# A nanobody against S-adenosylmethionine tRNA ribosyltransferase

A methionine opens the target chain, on a short loop beside helices that mix acidic and hydrophobic side chains. This is the binding site considered here, on S-adenosylmethionine tRNA ribosyltransferase from Actinomycetes (possibly just one domain of it). The binder is a 117-residue nanobody.

Target sequence: MGLGEEIVDKLAARKPESSICPSDVARDHGDDWRDLMDDVRAAAAELAAAGTVIITQGDREVDMAAAKGPIRIRRGPKWQD

Starting nanobody: QVQLVESGGGLVQPGGSLRLSCAASRSIRIFRSLGWYRQAPGKERESVASHTFNGPIEYADSVKGRFTISRDNAKNTVYLQMNSLKPEDTAVYYCTTQSWSSKTPSWGQGTQVTVSS

Predicted structure:
């Protein structure tokens, strides 16, 4: 389904070492995109639990539940081309 | 938060076909799961067809091979194609969605399907 697939598609369109933020996905959904930020974060967390992505702050991998402030989403160890 | 409106129900003879539509008030691309449930008089509500992120489309055994869930993202609409209808398929059919961040699914008002000879 949609948001999880959109995170994967956004990352796939970039170089393997690149990252995105949740708003890069949410903004595709119109002017009220801010109300989707929790859904995008939840989708990213589910993908991280599966190993498809990782959540980072700076150079550190972090747990989404414990993270404070802006996060980045990157390809994870179980990413499939 | 999302409004779901089912349509396409009606009276049909056994062996007939119907296509149900579920129009969503928001993009259906944002949901973790989409599905159809039904409830016949005197029975519990049962899942008919569902699709959840990273999973296969699932159908109730009683409808496999006859019913197909699909969607049109551009129209924000979920469909249930129902072929080879039987009297046992008579029920109110409900569209349902679940977001990524909410534990509570959204439901439509339902559309009546009646299969009668």
């Amino acid at each position: 389904m949609g948001l999880g697939e959109e995170i994967v598609d956004k990352l796939a369109a970039r170089k393997p070492e690149s990252s995105i933020c949740p708003s890069d996905v949410a903004r595709d959904h119109g002017d009220d995109w801010r109300d989707l930020m929790d859904d995008v974060r939840a989708a990213a967390a589910e993908l991280a639990a599966a190993g498809t992505v990782i959540i980072t702050q700076g150079d550190r991998e972090v747990d989404m539940a414990a993270a404070k402030g802006p996060i980045r989403i990157r390809r994870g160890p179980k990413w499939q081309d | 938060q999302v409004q779901l409106v089912e349509s396409g129900g009606g009276l049909v003879q056994p062996g007939g076909s119907l296509r149900l539509s579920c129009a969503a008030s928001r993009s259906i691309r944002i949901f973790r799961s989409l599905g159809w449930y039904r409830q016949a008089p005197g029975k519990e509500r049962e899942s008919v067809a569902s699709h959840t992120f990273n999973g296969p489309i699932e159908y109730a055994d009683s409808v496999k091979g006859r019913f197909t869930i699909s969607r049109d993202n551009a129209k924000n609409t979920v469909y249930l194609q129902m072929n080879s209808l039987k009297p046992e398929d008579t029920a109110v059919y409900y569209c349902t969605t679940q977001s990524w961040s909410s534990k509570t699914p959204s439901w439509g008002q339902g559309t009546q399907v009646t299969v009668s000879s």

All structures and changes in binding are computed, and no experiment has confirmed them. Each round mutates the best nanobody so far, called the reference, and is judged against it. Numbering runs sequentially along each chain, without an antibody numbering scheme.

## The CDR loops and the acidic residues

Round 1. Should I prioritize Arg29→Ile with Ser99→Arg when choosing binders to make? In CDR1, Arg29 forms a salt bridge with target Glu6, rests on His29 and makes backbone hydrogen bonds with Gly2 and Leu3. In CDR3, Ser99 grazes target Asp39.

Result: Yes; predicted binding rises, and both mutations enter the reference. Ile29 keeps the target's Leu3 and His29 but gives up Glu6 and Gly2, while Arg99 forms a salt bridge with Asp39. The new charge pairing may help, though either mutation could be responsible.

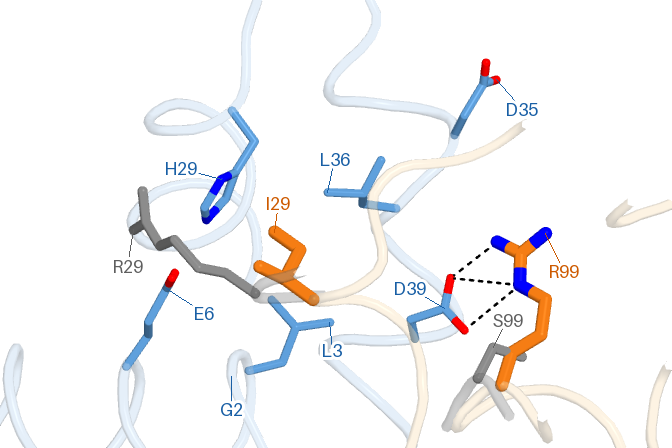
Arg29→Ile and Ser99→Arg near target Leu3, Glu6, His29 and Asp39, with old side chains gray, new ones orange and target residues blue. Each close-up shows one of several predicted models, with close polar atoms joined by dashes; some don't hold up in repeat predictions, and the text doesn't count them.

Round 2. Is Arg32→Tyr with Phe53→Tyr predicted to strengthen or weaken binding? Arg32 in CDR1 pairs with target Glu46, and Phe53 in CDR2 lies against Met1, Gly4 and Leu47.

Result: It is predicted to weaken binding greatly. Tyr32 still touches target Glu46 but cannot form a salt bridge, and Tyr53 keeps the same neighbors. The lost charge or an awkwardly placed hydroxyl could explain the drop.

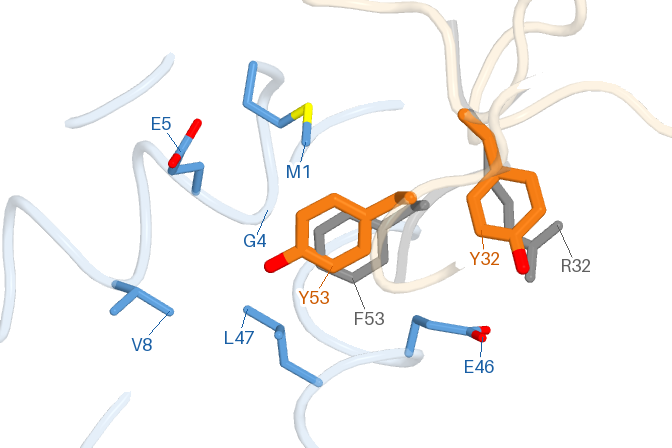
Phe53→Tyr and Arg32→Tyr with target Met1, Gly4, Glu46 and Leu47.

## The helical face and its rim

Round 3. With His51→Ile and Trp100→Leu, would the complex be more or less stable? His51 in CDR2 contacts target Met1. Trp100 in CDR3 spans Leu3, Asp39, Ala42, Ala43 and Glu46 on the target's helices.

Result: Much less stable, by prediction, and no reliable binding arrangement emerges. Small alanines leave room for a broad ring, which leucine may fail to replace, but Ile51 could share the blame.

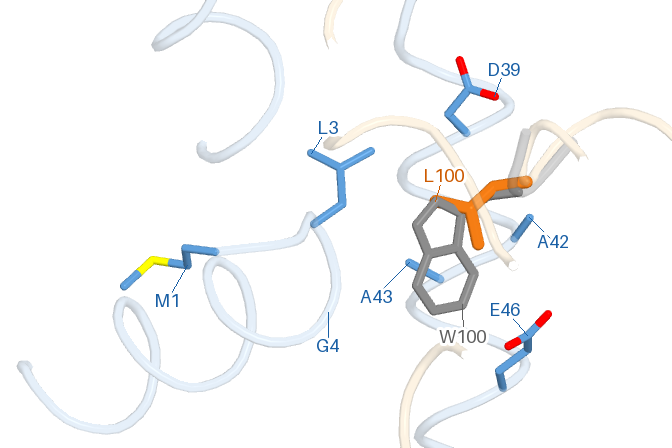
Trp100→Leu with target Leu3, Asp39, Ala42, Ala43 and Glu46.

Round 4. Is Ile29→Val expected to give a stronger or weaker binder than the reference? Ile29 leans on target His29 and hydrogen-bonds to Leu3, backbone to backbone.

Result: A stronger predicted binder, so Val29 is carried forward. It keeps both interactions and now also packs against target Gly2 and Leu3. Being one carbon smaller probably lets it settle closer.

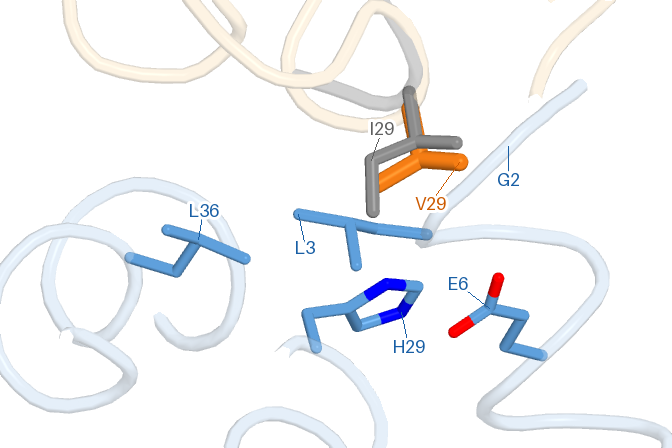
Ile29→Val beside target Gly2, Leu3 and His29.

Round 5. How would Asn54→Leu with Trp100→Tyr change engagement with the target? Asn54 in CDR2 has no lasting contact, while Trp100 covers target Leu3, Gly4, Asp39, Ala42, Ala43 and Glu46.

Result: Modelled engagement strengthens, and both mutations join the reference. Tyr100 covers much the same surface and adds hydrogen bonds to the backbone of target Met1 and Gly4. Leu54 brushes Glu46, Leu47 and Ala50. Both changes plausibly help, but this round cannot separate them.

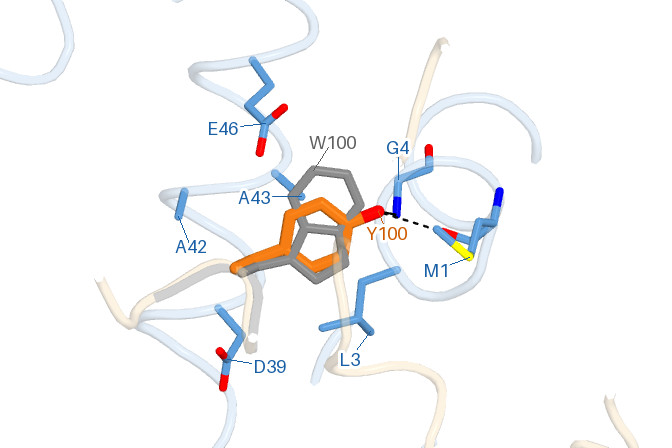
Trp100→Tyr with target Met1, Gly4, Asp39, Ala42 and Ala43.

Round 6. Does Phe31→Leu with Tyr100→Val deserve priority? Phe31 in CDR1 only skims target Met1, whereas Tyr100 both covers the helical face and bonds to the backbone of Met1 and Gly4.

Result: No; predicted binding falls sharply, and the nanobody cannot be placed with confidence. Valine lacks tyrosine's reach and hydroxyl, a likely cause, although Leu31 may contribute.

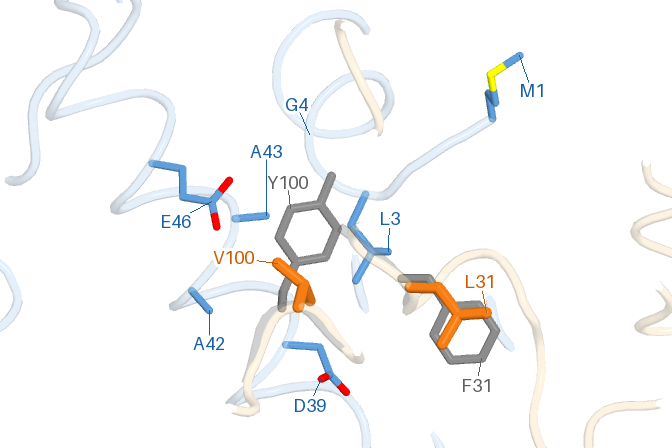
Tyr100→Val and Phe31→Leu near target Met1, Leu3, Gly4 and Ala43.

Round 7. Is Phe53→Leu with Tyr100→Arg predicted to strengthen or weaken binding? Phe53 touches target Met1, Gly4, Glu46 and Leu47, and Tyr100 lies between the start of the target chain and the alanines.

Result: It is predicted to weaken binding greatly, with no dependable model of the complex. Acidic neighbors might seem to suit arginine, but removing both aromatic rings probably sacrifices too much packing.

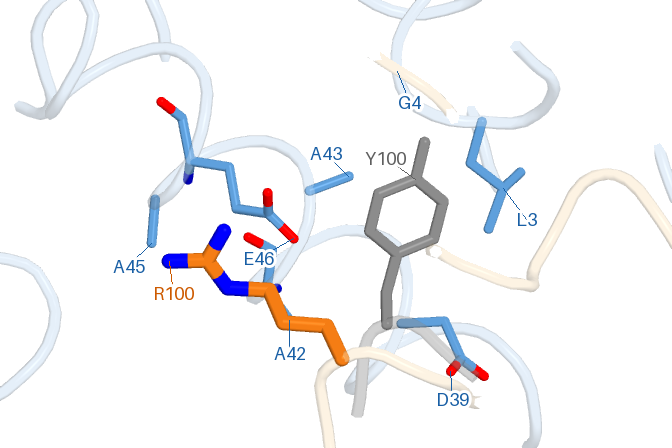
Tyr100→Arg laid onto the earlier design's pose, with target Leu3, Asp39, Ala42, Ala43 and Glu46.

## Around the target's N-terminus

Round 8. Would Ser27→Glu with His51→Tyr make the complex more or less stable? Ser27 in CDR1 lightly touches target His29, and His51 lightly touches Met1.

Result: The modelled complex is far less stable. Glu27 grazes target Leu36, and Tyr51 makes no consistent contact. Binder Leu34 and Phe53 both lose target Met1, suggesting that the bulkier ring disturbs its seat. Extra negative charge near an acidic target may also hurt.

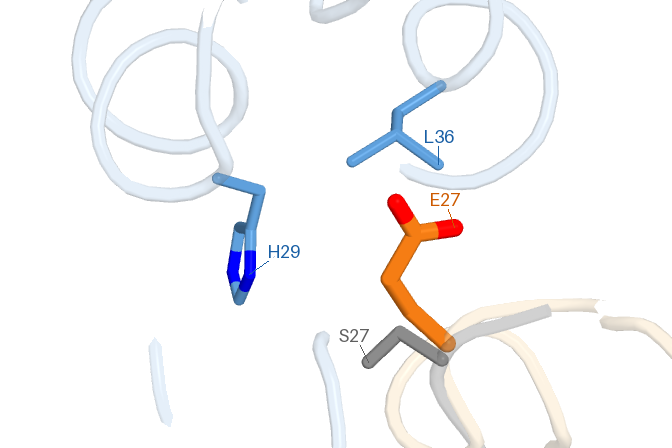
Ser27→Glu near target His29 and Leu36.

Round 9. Is Tyr100→Asp expected to give a stronger or weaker binder? Tyr100 packs on a patch that includes target Asp39 and Glu46.

Result: A much weaker predicted binder, with no trustworthy placement on the target. Aspartate likely both leaves the patch uncovered and repels the acids beside it.

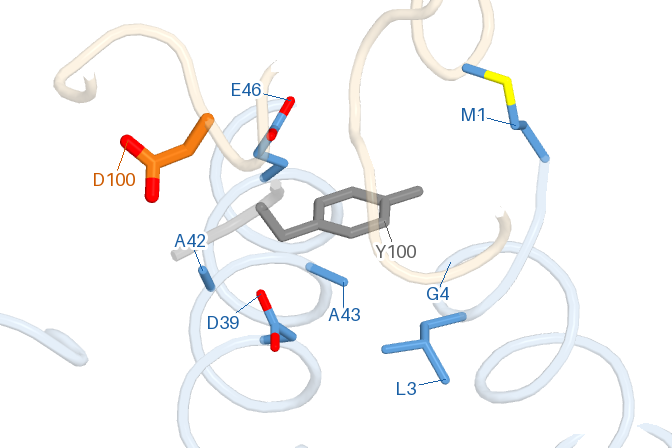
Tyr100→Asp laid onto the earlier design's pose, with target Asp39, Ala42, Ala43 and Glu46.

Round 10. How would Ile30→Phe with Leu34→Trp, both in CDR1, change engagement? Ile30 sits against target Leu36 and Asp39, and Leu34 against Met1.

Result: Predicted engagement weakens markedly. Phe30 keeps the same partners, but Trp34 has no stable contact, and binder Phe53 and framework Arg71 stop packing on target Met1. Tryptophan may crowd the methionine out, though its effect is not isolated.

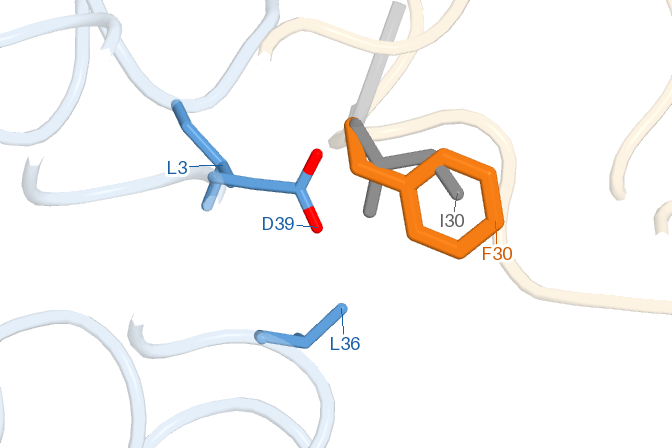
Ile30→Phe with target Leu3, Leu36 and Asp39.

Round 11. Should I prioritize Tyr100→Trp? Tyr100 combines ring packing with hydrogen bonds to the backbone of target Met1 and Gly4.

Result: No; predicted binding falls, though less steeply than in the preceding round. Trp100 preserves the packing but loses those hydrogen bonds. Since nothing else is mutated, tyrosine earns credit here, probably for its hydroxyl.

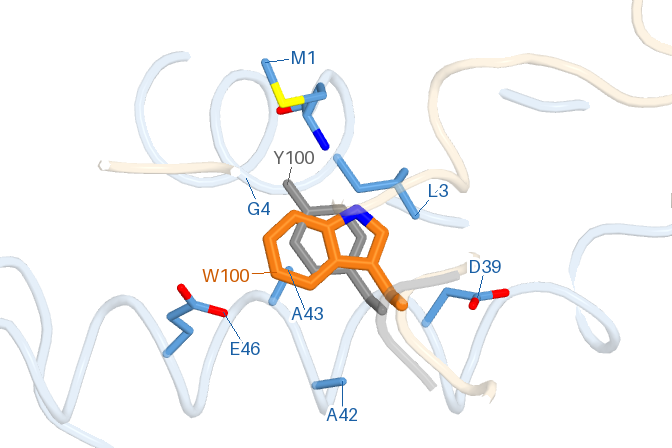
Tyr100→Trp with target Met1, Leu3, Gly4, Ala42 and Ala43.

Round 12. Is Phe53→Tyr with Ser101→Ala predicted to strengthen or weaken binding? Phe53 contacts target Met1, Gly4, Glu46 and Leu47. Ser101 in CDR3 packs on Asp38 and Asp39, bonding to Asp39 through both backbone and side chain.

Result: It is predicted to weaken binding greatly. Tyr53 loses target Glu46, and Ala101 loses the side-chain bond to Asp39. Binder Arg71 also drops its salt bridge with target Glu5. Either mutation could be the cause.

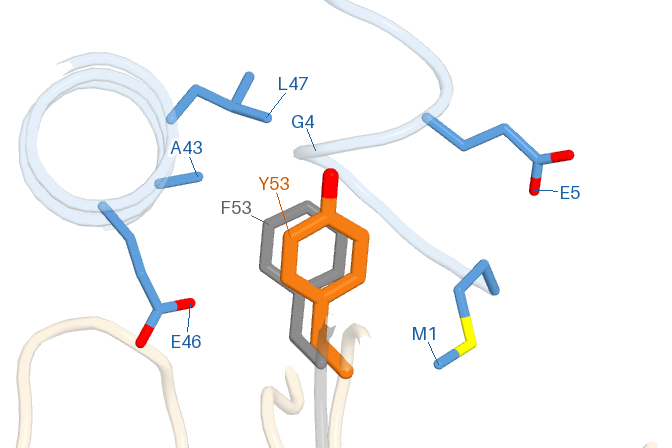
Phe53→Tyr with target Met1, Gly4, Glu46 and Leu47.

Round 13. With Leu54→Ile, would the complex be more or less stable? Leu54 only just reaches target Glu46, Leu47 and Ala50.

Result: Far less stable in the prediction. Ile54 packs more fully on target Glu46 and Leu47, yet binder Leu34 and Phe53 lose Met1. Branching nearer the backbone may shift CDR2, so that a local gain costs contacts elsewhere.

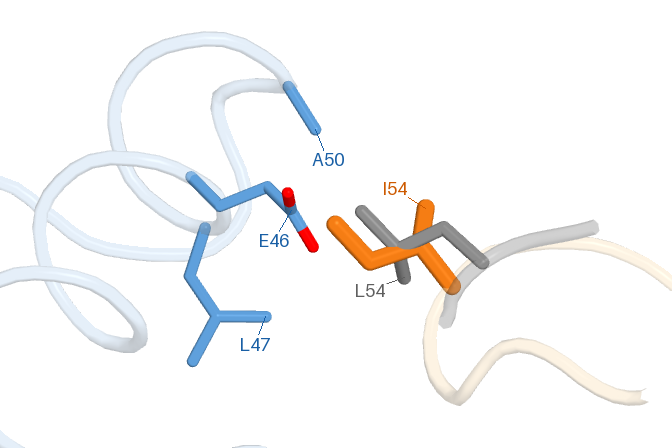
Leu54→Ile beside target Glu46, Leu47 and Ala50.

Round 14. Is Arg32→Tyr with Leu54→Met expected to give a stronger or weaker binder? Arg32 forms a salt bridge with target Glu46, which Leu54 also brushes.

Result: A much weaker predicted binder. Tyr32 offers only packing, and Met54 turns toward target Gly4 and Glu5. Binder Phe53 loses target Met1 and Gly4, so disturbed packing may compound the missing salt bridge.

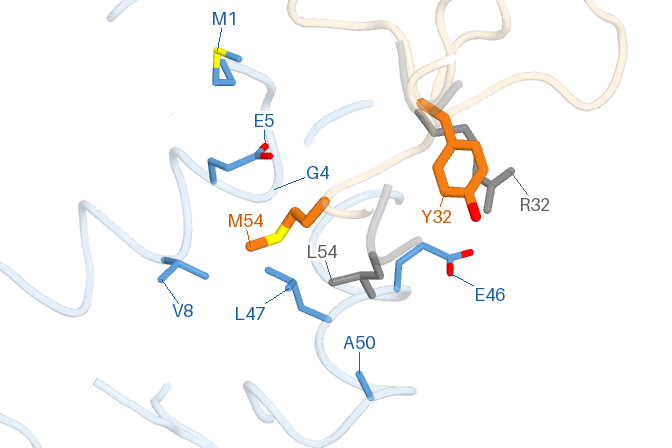
Leu54→Met and Arg32→Tyr with target Gly4, Glu5, Glu46 and Leu47.

## The aspartate patch and neighboring contacts

Round 15. How would Arg26→Pro with Ser101→Ile change engagement? Arg26 in CDR1 skims target Asp35 and Leu36, while Ser101 hydrogen-bonds to Asp39.

Result: Modelled engagement weakens sharply. Pro26 has no regular contact. Ile101 still touches target Asp38 and Asp39 but makes neither of serine's hydrogen bonds. A bulky nonpolar group probably suits these acids poorly, and proline may also reshape CDR1.

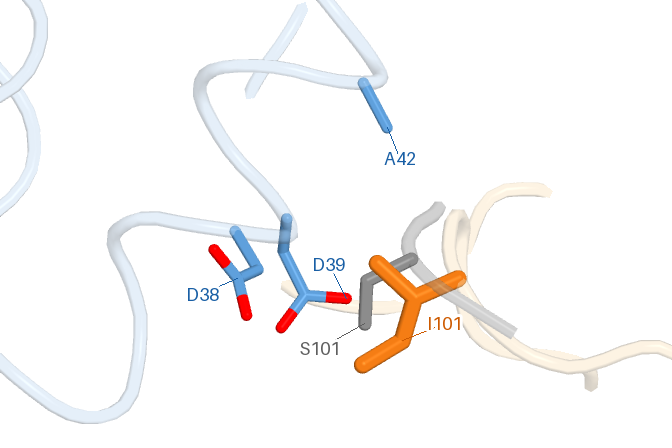
Ser101→Ile with target Asp38, Asp39 and Ala42.

Round 16. Is His51→Phe worth prioritizing? His51 makes only glancing contact with target Met1.

Result: No; predicted binding falls steeply. Phe51 packs on target Met1, but binder Phe53 loses that contact and Val29 loses its packing on Leu3. The new ring seems to displace a better arrangement.

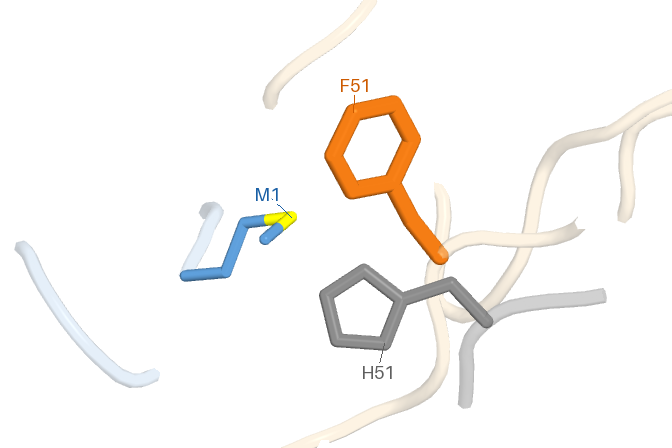
His51→Phe beside target Met1.

Round 17. Is Val29→Arg with Ser101→Gly predicted to strengthen or weaken binding? Val29 nestles against target Gly2, Leu3 and His29, and Ser101 holds Asp39.

Result: It is predicted to weaken binding greatly. Arg29 regains the salt bridge with target Glu6 but no longer packs on Gly2 or Leu3. Gly101 retains only the backbone bond to Asp39. The extra charge pair apparently cannot offset the combined losses.

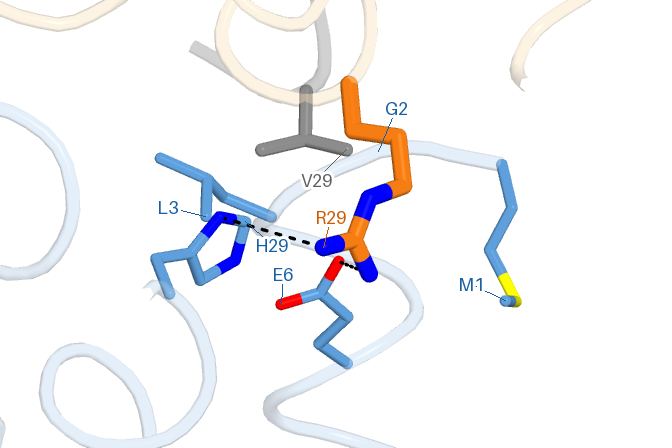
Val29→Arg with target Gly2, Leu3, Glu6 and His29.

Round 18. Would Leu54→Trp with Ser101→Thr make the complex more or less stable? Leu54 sits lightly by target Glu46, Leu47 and Ala50, and Ser101 bonds to Asp39.

Result: Much less stable, as modelled. Trp54 reaches target Val8 and Leu47, while binder Leu34 and Phe53 lose Met1. Thr101 has a hydroxyl yet makes no hydrogen bond to target Asp39. Added bulk at either position may spoil the fit.

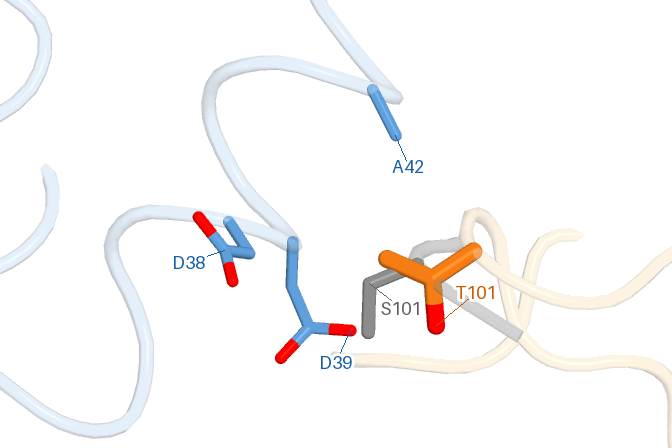
Ser101→Thr with target Asp38, Asp39 and Ala42.

Round 19. Is Tyr100→Asn expected to give a stronger or weaker binder? Tyr100 stretches from target Met1 and Gly4 across Leu3 to Asp39, Ala42, Ala43 and Glu46.

Result: A far weaker predicted binder. Asn100 contacts only target Asp39, through packing and a backbone hydrogen bond. Asparagine is neutral, which suggests that losing the ring is costly even without charge repulsion.

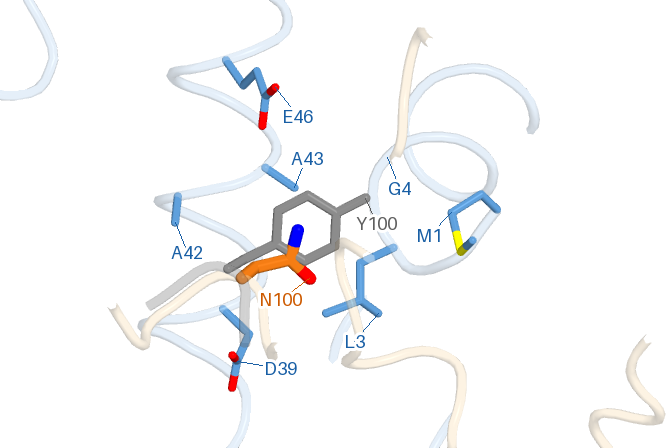
Tyr100→Asn with target Met1, Gly4, Asp39, Ala42 and Ala43.

## What this target wants from a binder

The best design is the reference from round 5, carrying Arg29→Val, Asn54→Leu, Ser99→Arg and Trp100→Tyr. It is predicted to bind far better than the starting nanobody, with a confidently modelled interface.

Final nanobody: QVQLVESGGGLVQPGGSLRLSCAASRSIVIFRSLGWYRQAPGKERESVASHTFLGPIEYADSVKGRFTISRDNAKNTVYLQMNSLKPEDTAVYYCTTQRYSSKTPSWGQGTQVTVSS

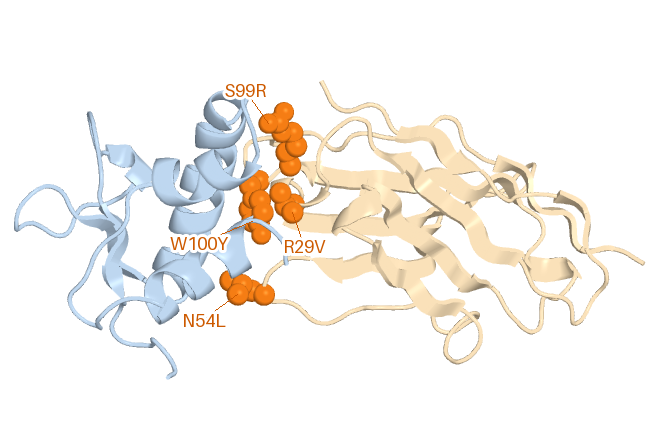
The whole final complex, with the target pale blue, the binder pale orange and side chains that differ from the start as orange spheres.

The predictions favor an aromatic ring at binder position 100 to cover the target's Leu3 and alanines, ideally tyrosine, which also bonds to the N-terminal backbone. They favor compact Val29 against target Gly2, Leu3 and His29, with Ile30 beside Leu36. Target Met1 appears best held by binder Leu34, Phe53 and Arg71, with His51 and Leu54 left unchanged nearby.

On the acidic side chains, the favored design pairs binder Arg32 with target Glu46, Arg71 with Glu5 and Arg99 with Asp39, while small, polar Ser101 also bonds to Asp39. Support for these choices is less direct, since none was tested alone.

The predictions argue against nonaromatic residues at position 100, larger rings at 51, and even the modest change to isoleucine at 54. Above all, they disfavor gaining one local contact at the expense of the packing around the target's Met1.